The surface covered by the binder was a largely hydrophobic stretch of strands, loops and short helices, with a few charged residues among them. It belonged to a BtrH N-terminal domain-containing protein from Actinomycetes, and the 64-residue minibinder met it with one helix and two strands. All structures and binding outcomes described here were computed, not measured.

Target sequence: MTTSHAAARVSPYPHRIGGHCGSGALRDLLEWAGLGWDGPPSEGLVFALGSALGLSYVRSVDLFPPLYLVGRGGELELDLPRRLGAAAEQRVTDDPAEGWSWVRAEIEGGRPVMLWADIAELPYLRVKLSMRRHDIVLIGFDDHAQVALVVDNDREDVQEVPYEALARARSSTSFPQPTRHTLYTSGGPLSCRIWRPRRLRHSLSQPKR

Starting binder sequence: MIRLKIGELDLIVHYKKVSPNSSEYLVSGEIVKGSDNPLEAEHVRKVFKTYVKFVKEFLEFEAR

Folding the sequences together gives this model.
């Protein structure tokens, strides 16, 4: 019936509502890992390092609403950790069981995991927008209750999301791109260390030259 | 200042260091041209407010 890991949870996990689902999630993950810049990590620095202060704009009659503006770079989830000198990896699969096994392995190993999800499939948000790709962080699961424990930029409290809803969110083909059970992992140990300003300065010099 | 002309939008971030020896900035946003559609305008306003906050955080870090 139950396995030796029928449930698991990363605790504690530092979370605050952020300005954007990607940079907010990454700020929380940096804080969880004990990383920052002269104090707790700021979302503005995450945005600057990961997105170079960029805005993305889409206008199309086929979208609701027809204008979409967002402050993030296209590769934020990888660009930020790489600019900090951390190993980071994106994993993608069309096999739901494989994708779920990756999530379980991370959480059983004591690590939170950032995922792509179709925001319209998340029951706690009630979203009907055309732009569906959303960053969430899973911090736990419970096979008896059949729920995942989700931390979301737009919610203060941990959300319980049914496995069936999460599976739909992770296998969506909605705009802007299929979610394909995408997740992000660290390629190495996240020891407690303070990121030094010297690396930050070198990482930011390109936009100013 | 940072001026963003993107599509029909015209957005300005105004910033000024509080003093030569301070890492603090006065930062504000101005929407010179937005959207006539109320839903789009509210979306732009919310996103731009966050953008302005992030620019302030970045500038103040860089000034340290």
């Amino acid at each position: 019936m139950t396995t030796s890991h029928a449930a698991a949870r990363v605790s504690p996990y530092p979370h605050r509502i952020g300005g954007h689902c990607g940079s907010g999630a990454l700020r929380d993950l940096l804080e969880w890992a004990g990383l920052g810049w002269d104090g707790p990590p700021s979302e503005g620095l995450v945005f600057a390092l990961g997105s170079a202060l960029g805005l993305s704009y889409v206008r199309s009659v086929d979208l609701f609403p027809p204008l979409y503006l967002v402050g993030r770079g296209g590769e934020l989830e990888l660009d930020l950790p790489r600019r900090l000198g951390a190993a980071a990896e994106q994993r993608v699969t069309d096999d739901p069981a494989e994708g779920w096994s990756w999530v379980r392995a991370e959480i059983e190993g004591g690590r939170p995991v950032m995922l792509w999800a179709d925001i319209a499939e998340l029951p706690y948000l009630r979203v009907k927008l055309s732009m569906r790709r959303h960053d969430i962080v899973l911090i736990g699961f419970d096979d008896h209750a059949q729920v995942a424990l989700v931390v979301d930029n737009d919610r203060e409290d941990v959300q319980e999301v049914p496995y069936e809803a999460l599976a739909r969110a992770r296998s969506s083909t909605s705009f802007p791109q299929p979610t394909r059970h995408t997740l992000y992992t660290s390629g190495g140990p996240l020891s407690c260390r303070i990121w030094r300003p010297r690396r930050l300065r070198h990482s930011l010099s390109q936009p100013k030259r | 200042m940072i001026r963003l002309k993107i599509g029909e939008l015209d957005l300005i971030v105004h910033y000024k260091k509080v003093s030569p020896n301070s890492s603090e900035y006065l930062v504000s946003g101005e929407i010179v041209k937005g959207s006539d559609n109320p839903l789009e305008a509210e979306h732009v306003r919310k996103v731009f407010k966050t953008y302005v906050k992030f620019v302030k955080e970045f500038l103040e870090f860089e000034a340290r």

Each round mutated the template, meaning the best design so far, and compared the variant with it. Mutations always refer to the binder.

Round 1 made E8F/V47Y. The binder's loop residue E8 had a hydrogen bond to target Y57 and a salt bridge to R59, while its helical V47 touched target L69 and V70. On this prediction, the pair would weaken binding. Y47 reached target L55 and hydrogen-bonded to the G71 backbone, but F8 merely rested against R59 and L67. Lost polar bonds or crowding by tyrosine could have been responsible.

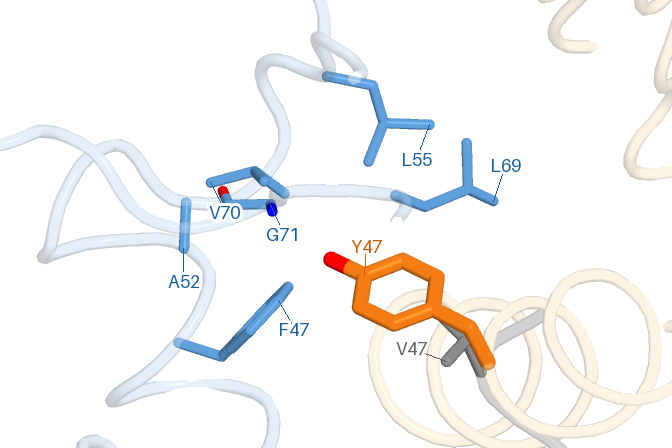
V47Y near target L55, L69, V70 and G71, with the old side chain gray, the new one orange and target residues blue. Only one of the repeated predictions is pictured each time, with dashes for its possible hydrogen bonds; the discussion ignores those that don't recur across predictions.

Round 2 introduced E40L/F61W in the helix. E40 formed another salt bridge with target R59, and F61 lay against target W37 and L45. Checked in silico, the variant looked like a downgrade. W61 kept the same partners, whereas L40 touched target P65, P66 and L67 without the salt bridge. That loss was a plausible cause, though the larger ring could also have contributed.

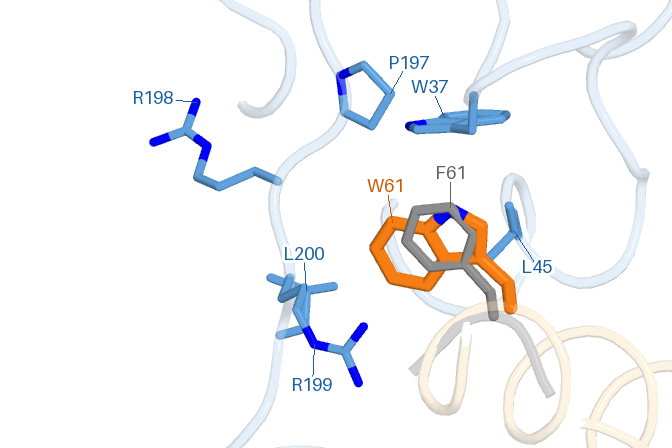
F61W near target W37 and L45.

Round 3 tested Y51I. This mid-helix tyrosine contacted target F47, L53 and L55 and hydrogen-bonded to the L53 backbone. Predicted affinity was compromised. Isoleucine still met F47 and L55 but lost L53 altogether, suggesting that the site needed tyrosine's reach and hydroxyl as well as its hydrophobicity.

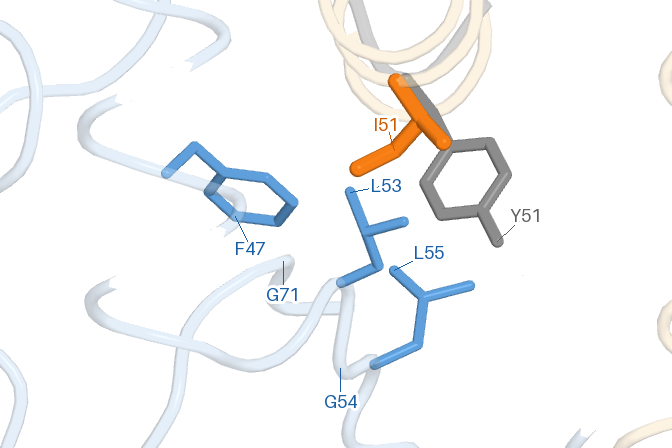
Y51I among target F47, L53 and L55.

Round 4 made K46R at a helix position with no consistent target contact. By the prediction, binding would be about the same. Arginine found no partner either, as might be expected of a charge-preserving swap outside the interface. The template was retained.

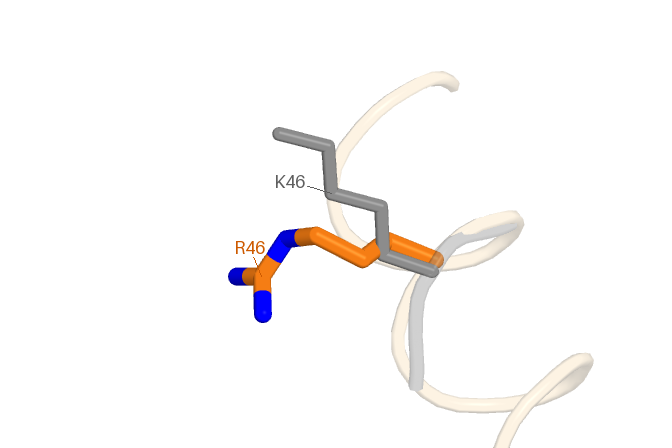
K46R, with no target residue close enough to draw.

Round 5 tried V44H, replacing a small helix residue that rested on target L69. The computed result was a step down. Histidine gained a hydrogen bond to the target's L67 backbone, but binder E40 lost its salt bridge, and binder E8 and L9 no longer lay snugly against target Y57. The bulkier ring probably displaced its neighbors.

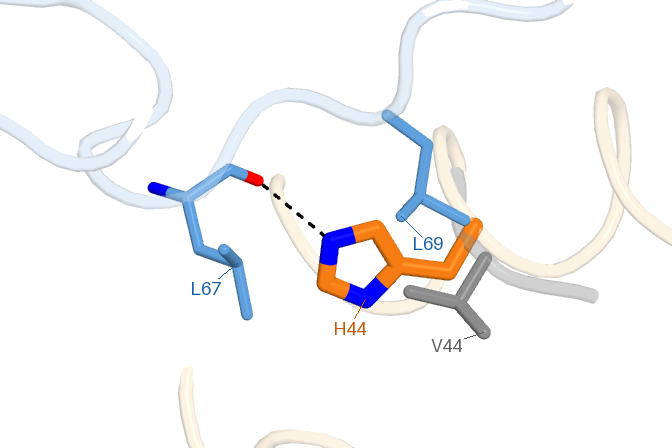
V44H beside target L67 and L69.

Round 6 combined L4Q/H43S. L4, in the first strand, only grazed target L55, while helical H43 touched target Y68 and L69 and hydrogen-bonded to the L69 backbone. Predicted affinity was essentially unaltered, and the template stayed. Q4 settled against L55, but S43 made no lasting contact. Either histidine contributed little or glutamine made up for its loss.

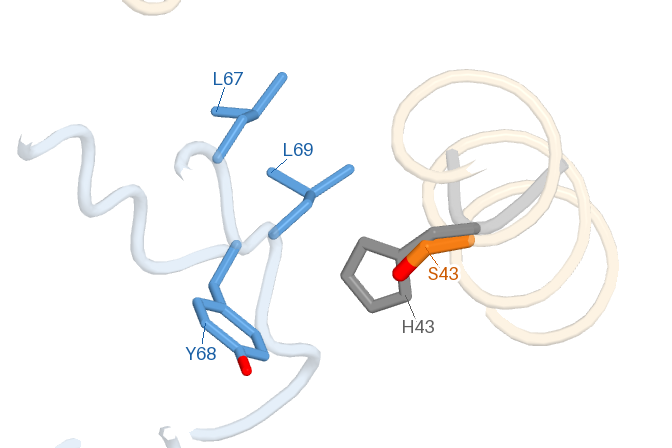
H43S near target L67, Y68 and L69.

Round 7 made L9M in the second strand, where leucine spanned target Y57 and L69. On this prediction, the mutation would loosen binding. Methionine exchanged L69 for L67, and the adjacent binder E8 lost its bonds to target Y57 and R59. Leucine's branched shape may have helped hold that loop in place.

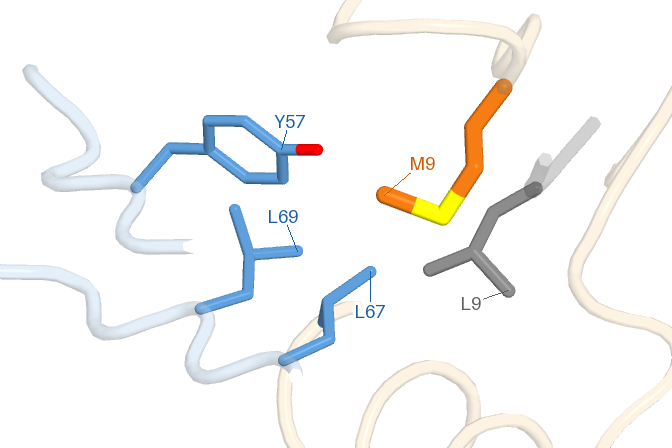
L9M among target Y57, L67 and L69.

Round 8 tested E40R, changing the glutamate that paired with target R59 and touched P66 and L67. In silico, this was a severe downgrade. The new arginine kept contact with L67 but placed a positive charge near R59. Turning attraction into repulsion likely explained why it fared worse than the variant carrying neutral leucine here.

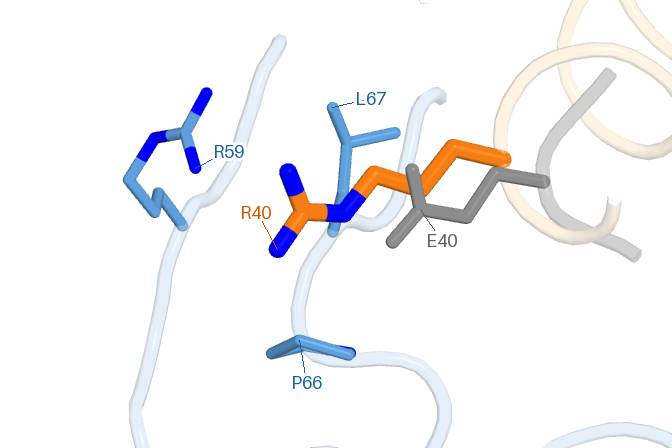
E40R near target R59, P66 and L67.

Round 9 introduced F58L late in the helix, where the ring contacted target L45, A48 and L53. Modelled affinity was roughly unchanged, so the template was kept. Leucine held those partners and added target L200 and L204. The site apparently accepted an aliphatic side chain as readily as an aromatic one.

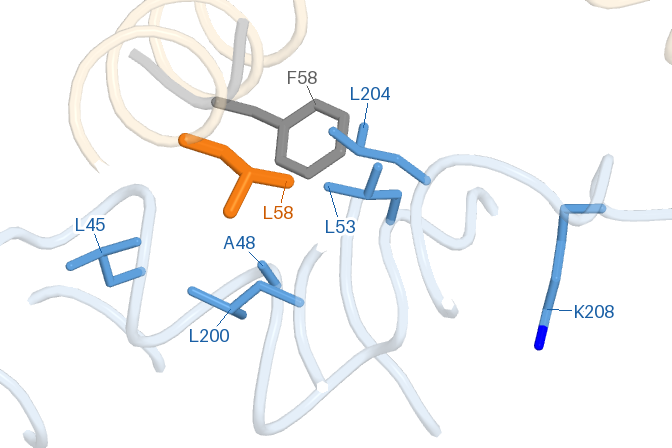
F58L among target L45, A48, L53, L200 and L204.

Round 10 made E57I. This helical glutamate lay against target G44 and hydrogen-bonded to its backbone. The prediction was for weaker binding. Isoleucine added contacts with target L45 and A48 but could not form that bond, and binder T50, Y51 and F54 lost touch with target G19, F47 and E43, respectively. A polar group at G44 may have helped seat the helix.

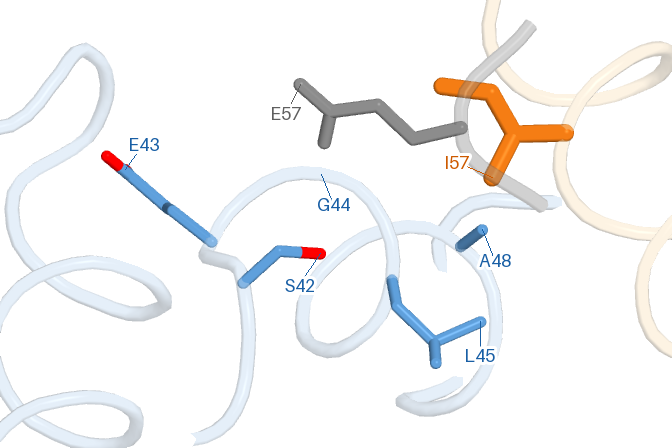
E57I beside target G44, L45 and A48.

Round 11 paired L26D/S35T. L26, in the third strand, had no regular target contact, and the loop residue S35 just brushed target R59. Computationally, the pair looked like a wash and was not kept. D26 stayed clear of the target and T35 remained marginal, consistent with both lying outside the main interface.

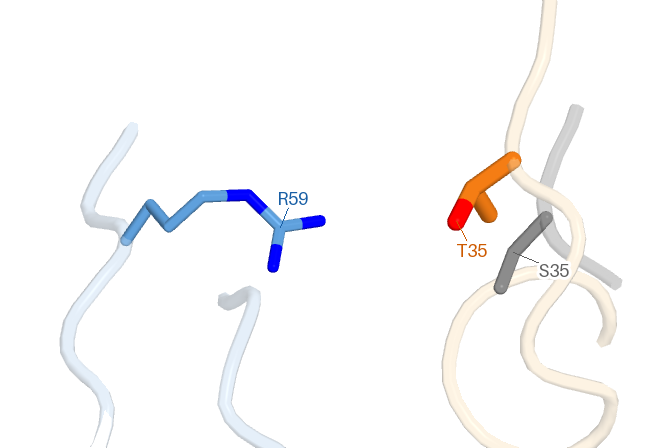
S35T near target R59.

Round 12 made E57R/F61K, replacing the binder's hydrogen-bond partner for target G44 and the ring that met target W37 and L45. Predicted affinity was badly compromised. The variant could not be placed reliably on the target, so its contacts were unknown. Charging a hydrophobic contact and reversing a nearby charge could each have hurt, and their effects could not be separated.

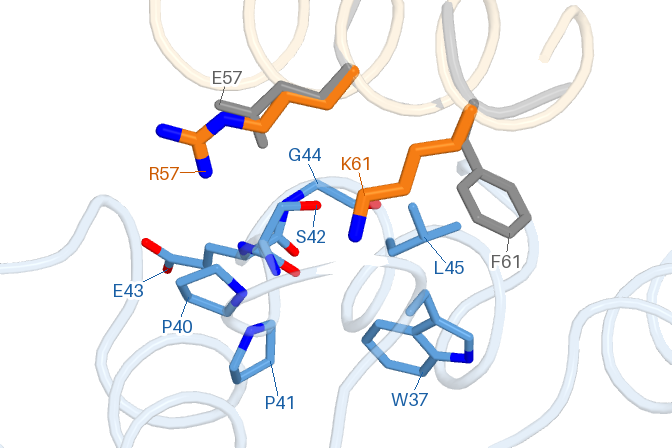
E57R/F61K overlaid on the template's pose, near target W37, S42, G44 and L45.

Round 13 tested E62L near the end of the helix, where glutamate had no persistent target contact. On this prediction, it would strengthen binding, and the variant became the template. Leucine only skimmed target W195 and P197, and binder E57 gained contact with target S42. A nonpolar residue may have suited that hydrophobic edge, but such light contacts did not fully explain the gain.

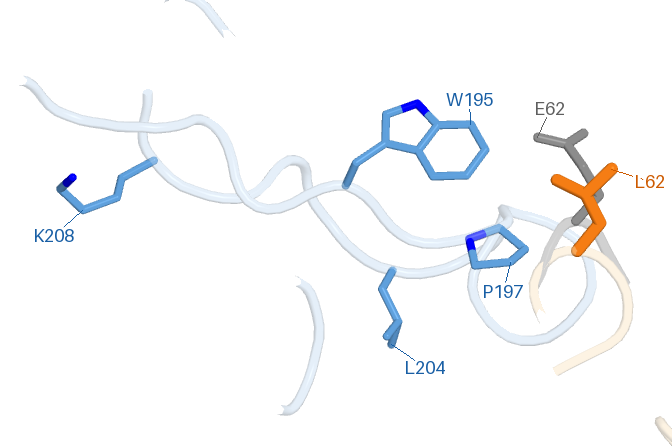
E62L near target W195, P197, L204 and K208.

Round 14 made I6M in the first strand, where the template's isoleucine touched target L55 and Y57. Checked in silico, it came out about even, and isoleucine stayed. Methionine also reached target L69, while binder V47 lost target V70. Either hydrophobic side chain seemed to serve.

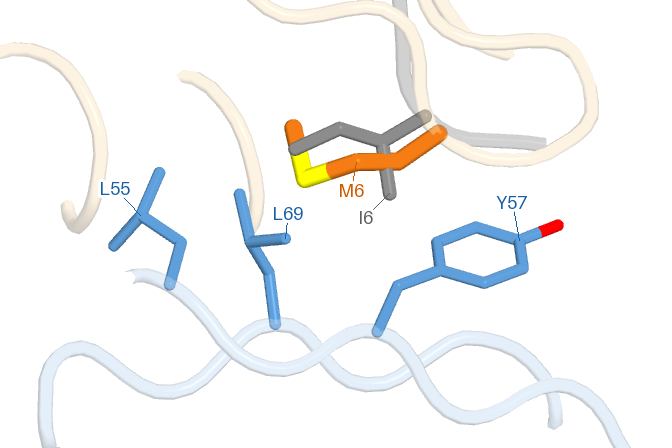
I6M among target L55, Y57 and L69.

Round 15 combined H43N/E57Q. H43 touched target Y68 and L69 and bonded to the L69 backbone, while E57 touched target S42 and G44 and bonded to the G44 backbone. Predicted affinity improved, and both mutations joined E62L in the template. The amides preserved both hydrogen bonds. Binder L39 and E40 now reached target P65, and E40 bonded to the L67 backbone. The smaller N43 may have let the helix settle, or Q57 may have been easier to bury than a charge; neither was tested alone.

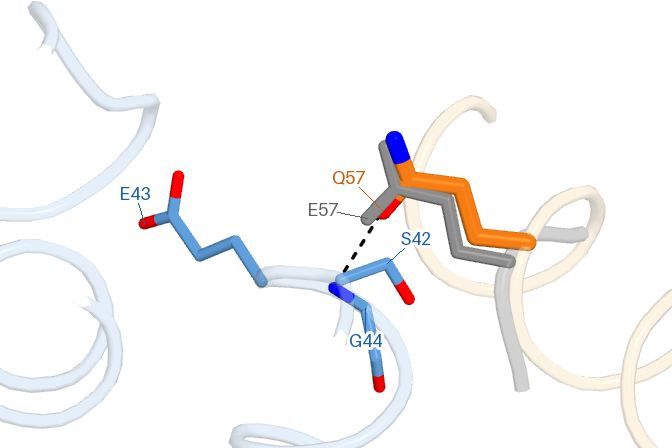
E57Q beside target S42, E43 and G44.

Round 16 introduced L39E/N43Y. Early in the helix, L39 rested on target F64 and P65, while N43 bonded to the target's L69 backbone. By the prediction, binding would weaken. Y43 kept a bond there and lay along target L67, Y68 and L69, but E39 lost hold of the target and binder E40 gave up its recently gained contacts. The missing leucine or the bulky tyrosine could have been the cause.

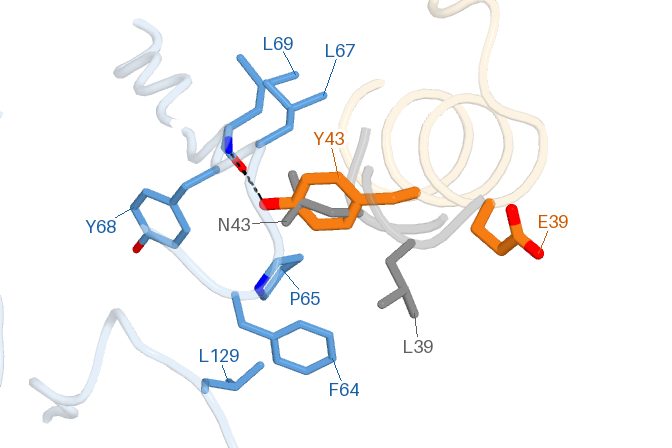
L39E/N43Y near target F64, P65, L67, Y68 and L69.

Round 17 tested N43D, again changing the amide bonded to the target's L69 backbone. The computed outcome was a downgrade. Aspartate lost the bond and made only glancing contact with target P65. Because serine had also lacked that bond without evident cost, albeit alongside L4Q, an unpaired negative charge at the interface was a likelier reason.

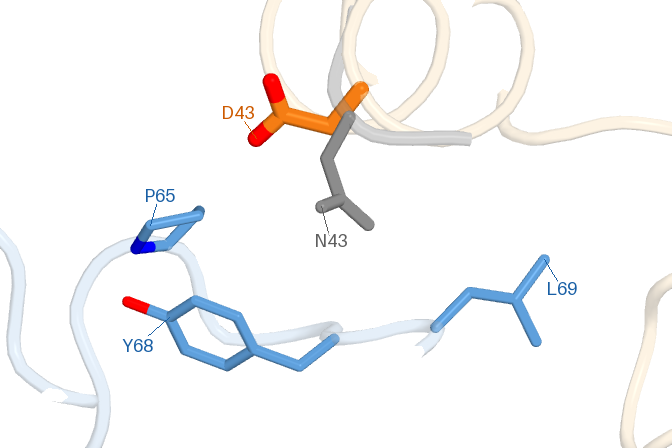
N43D near target P65, Y68 and L69.

The best design overall was H43N/E57Q/E62L, predicted to bind better than the start and with a confidently modelled interface. Its terminal R64 also formed a salt bridge with target D38.

Final binder sequence: MIRLKIGELDLIVHYKKVSPNSSEYLVSGEIVKGSDNPLEAENVRKVFKTYVKFVKQFLEFLAR

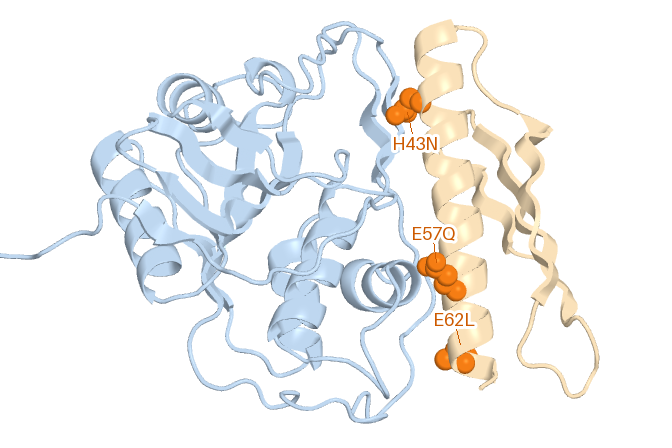
The final complex, with the target pale blue, the binder pale orange and the side chains that differ from the start shown as orange spheres.

The predictions favored a hydrophobic binder face held by well-placed polar groups. Along the helix, this meant compact V44 and V47 on target L69, Y51 reaching the target's L53 backbone, and phenylalanine or leucine at 58. Binder L39, F54 and F61 completed that face, though none was mutated alone. In the strands, L9 was preferred to methionine, while position 6 took isoleucine or methionine.

Opposite target R59, the predictions favored glutamate at binder position 40 and, less certainly, at 8. Neutral amides at 43 and 57 together suited the target backbone at L69 and G44, and leucine was preferred to glutamate at 62. The changes to avoid were a positive charge facing R59, aspartate at 43, the E57R/F61K pair, bulk at 44, and hydrophobic replacements that sacrificed the backbone hydrogen bonds at 51 or 57.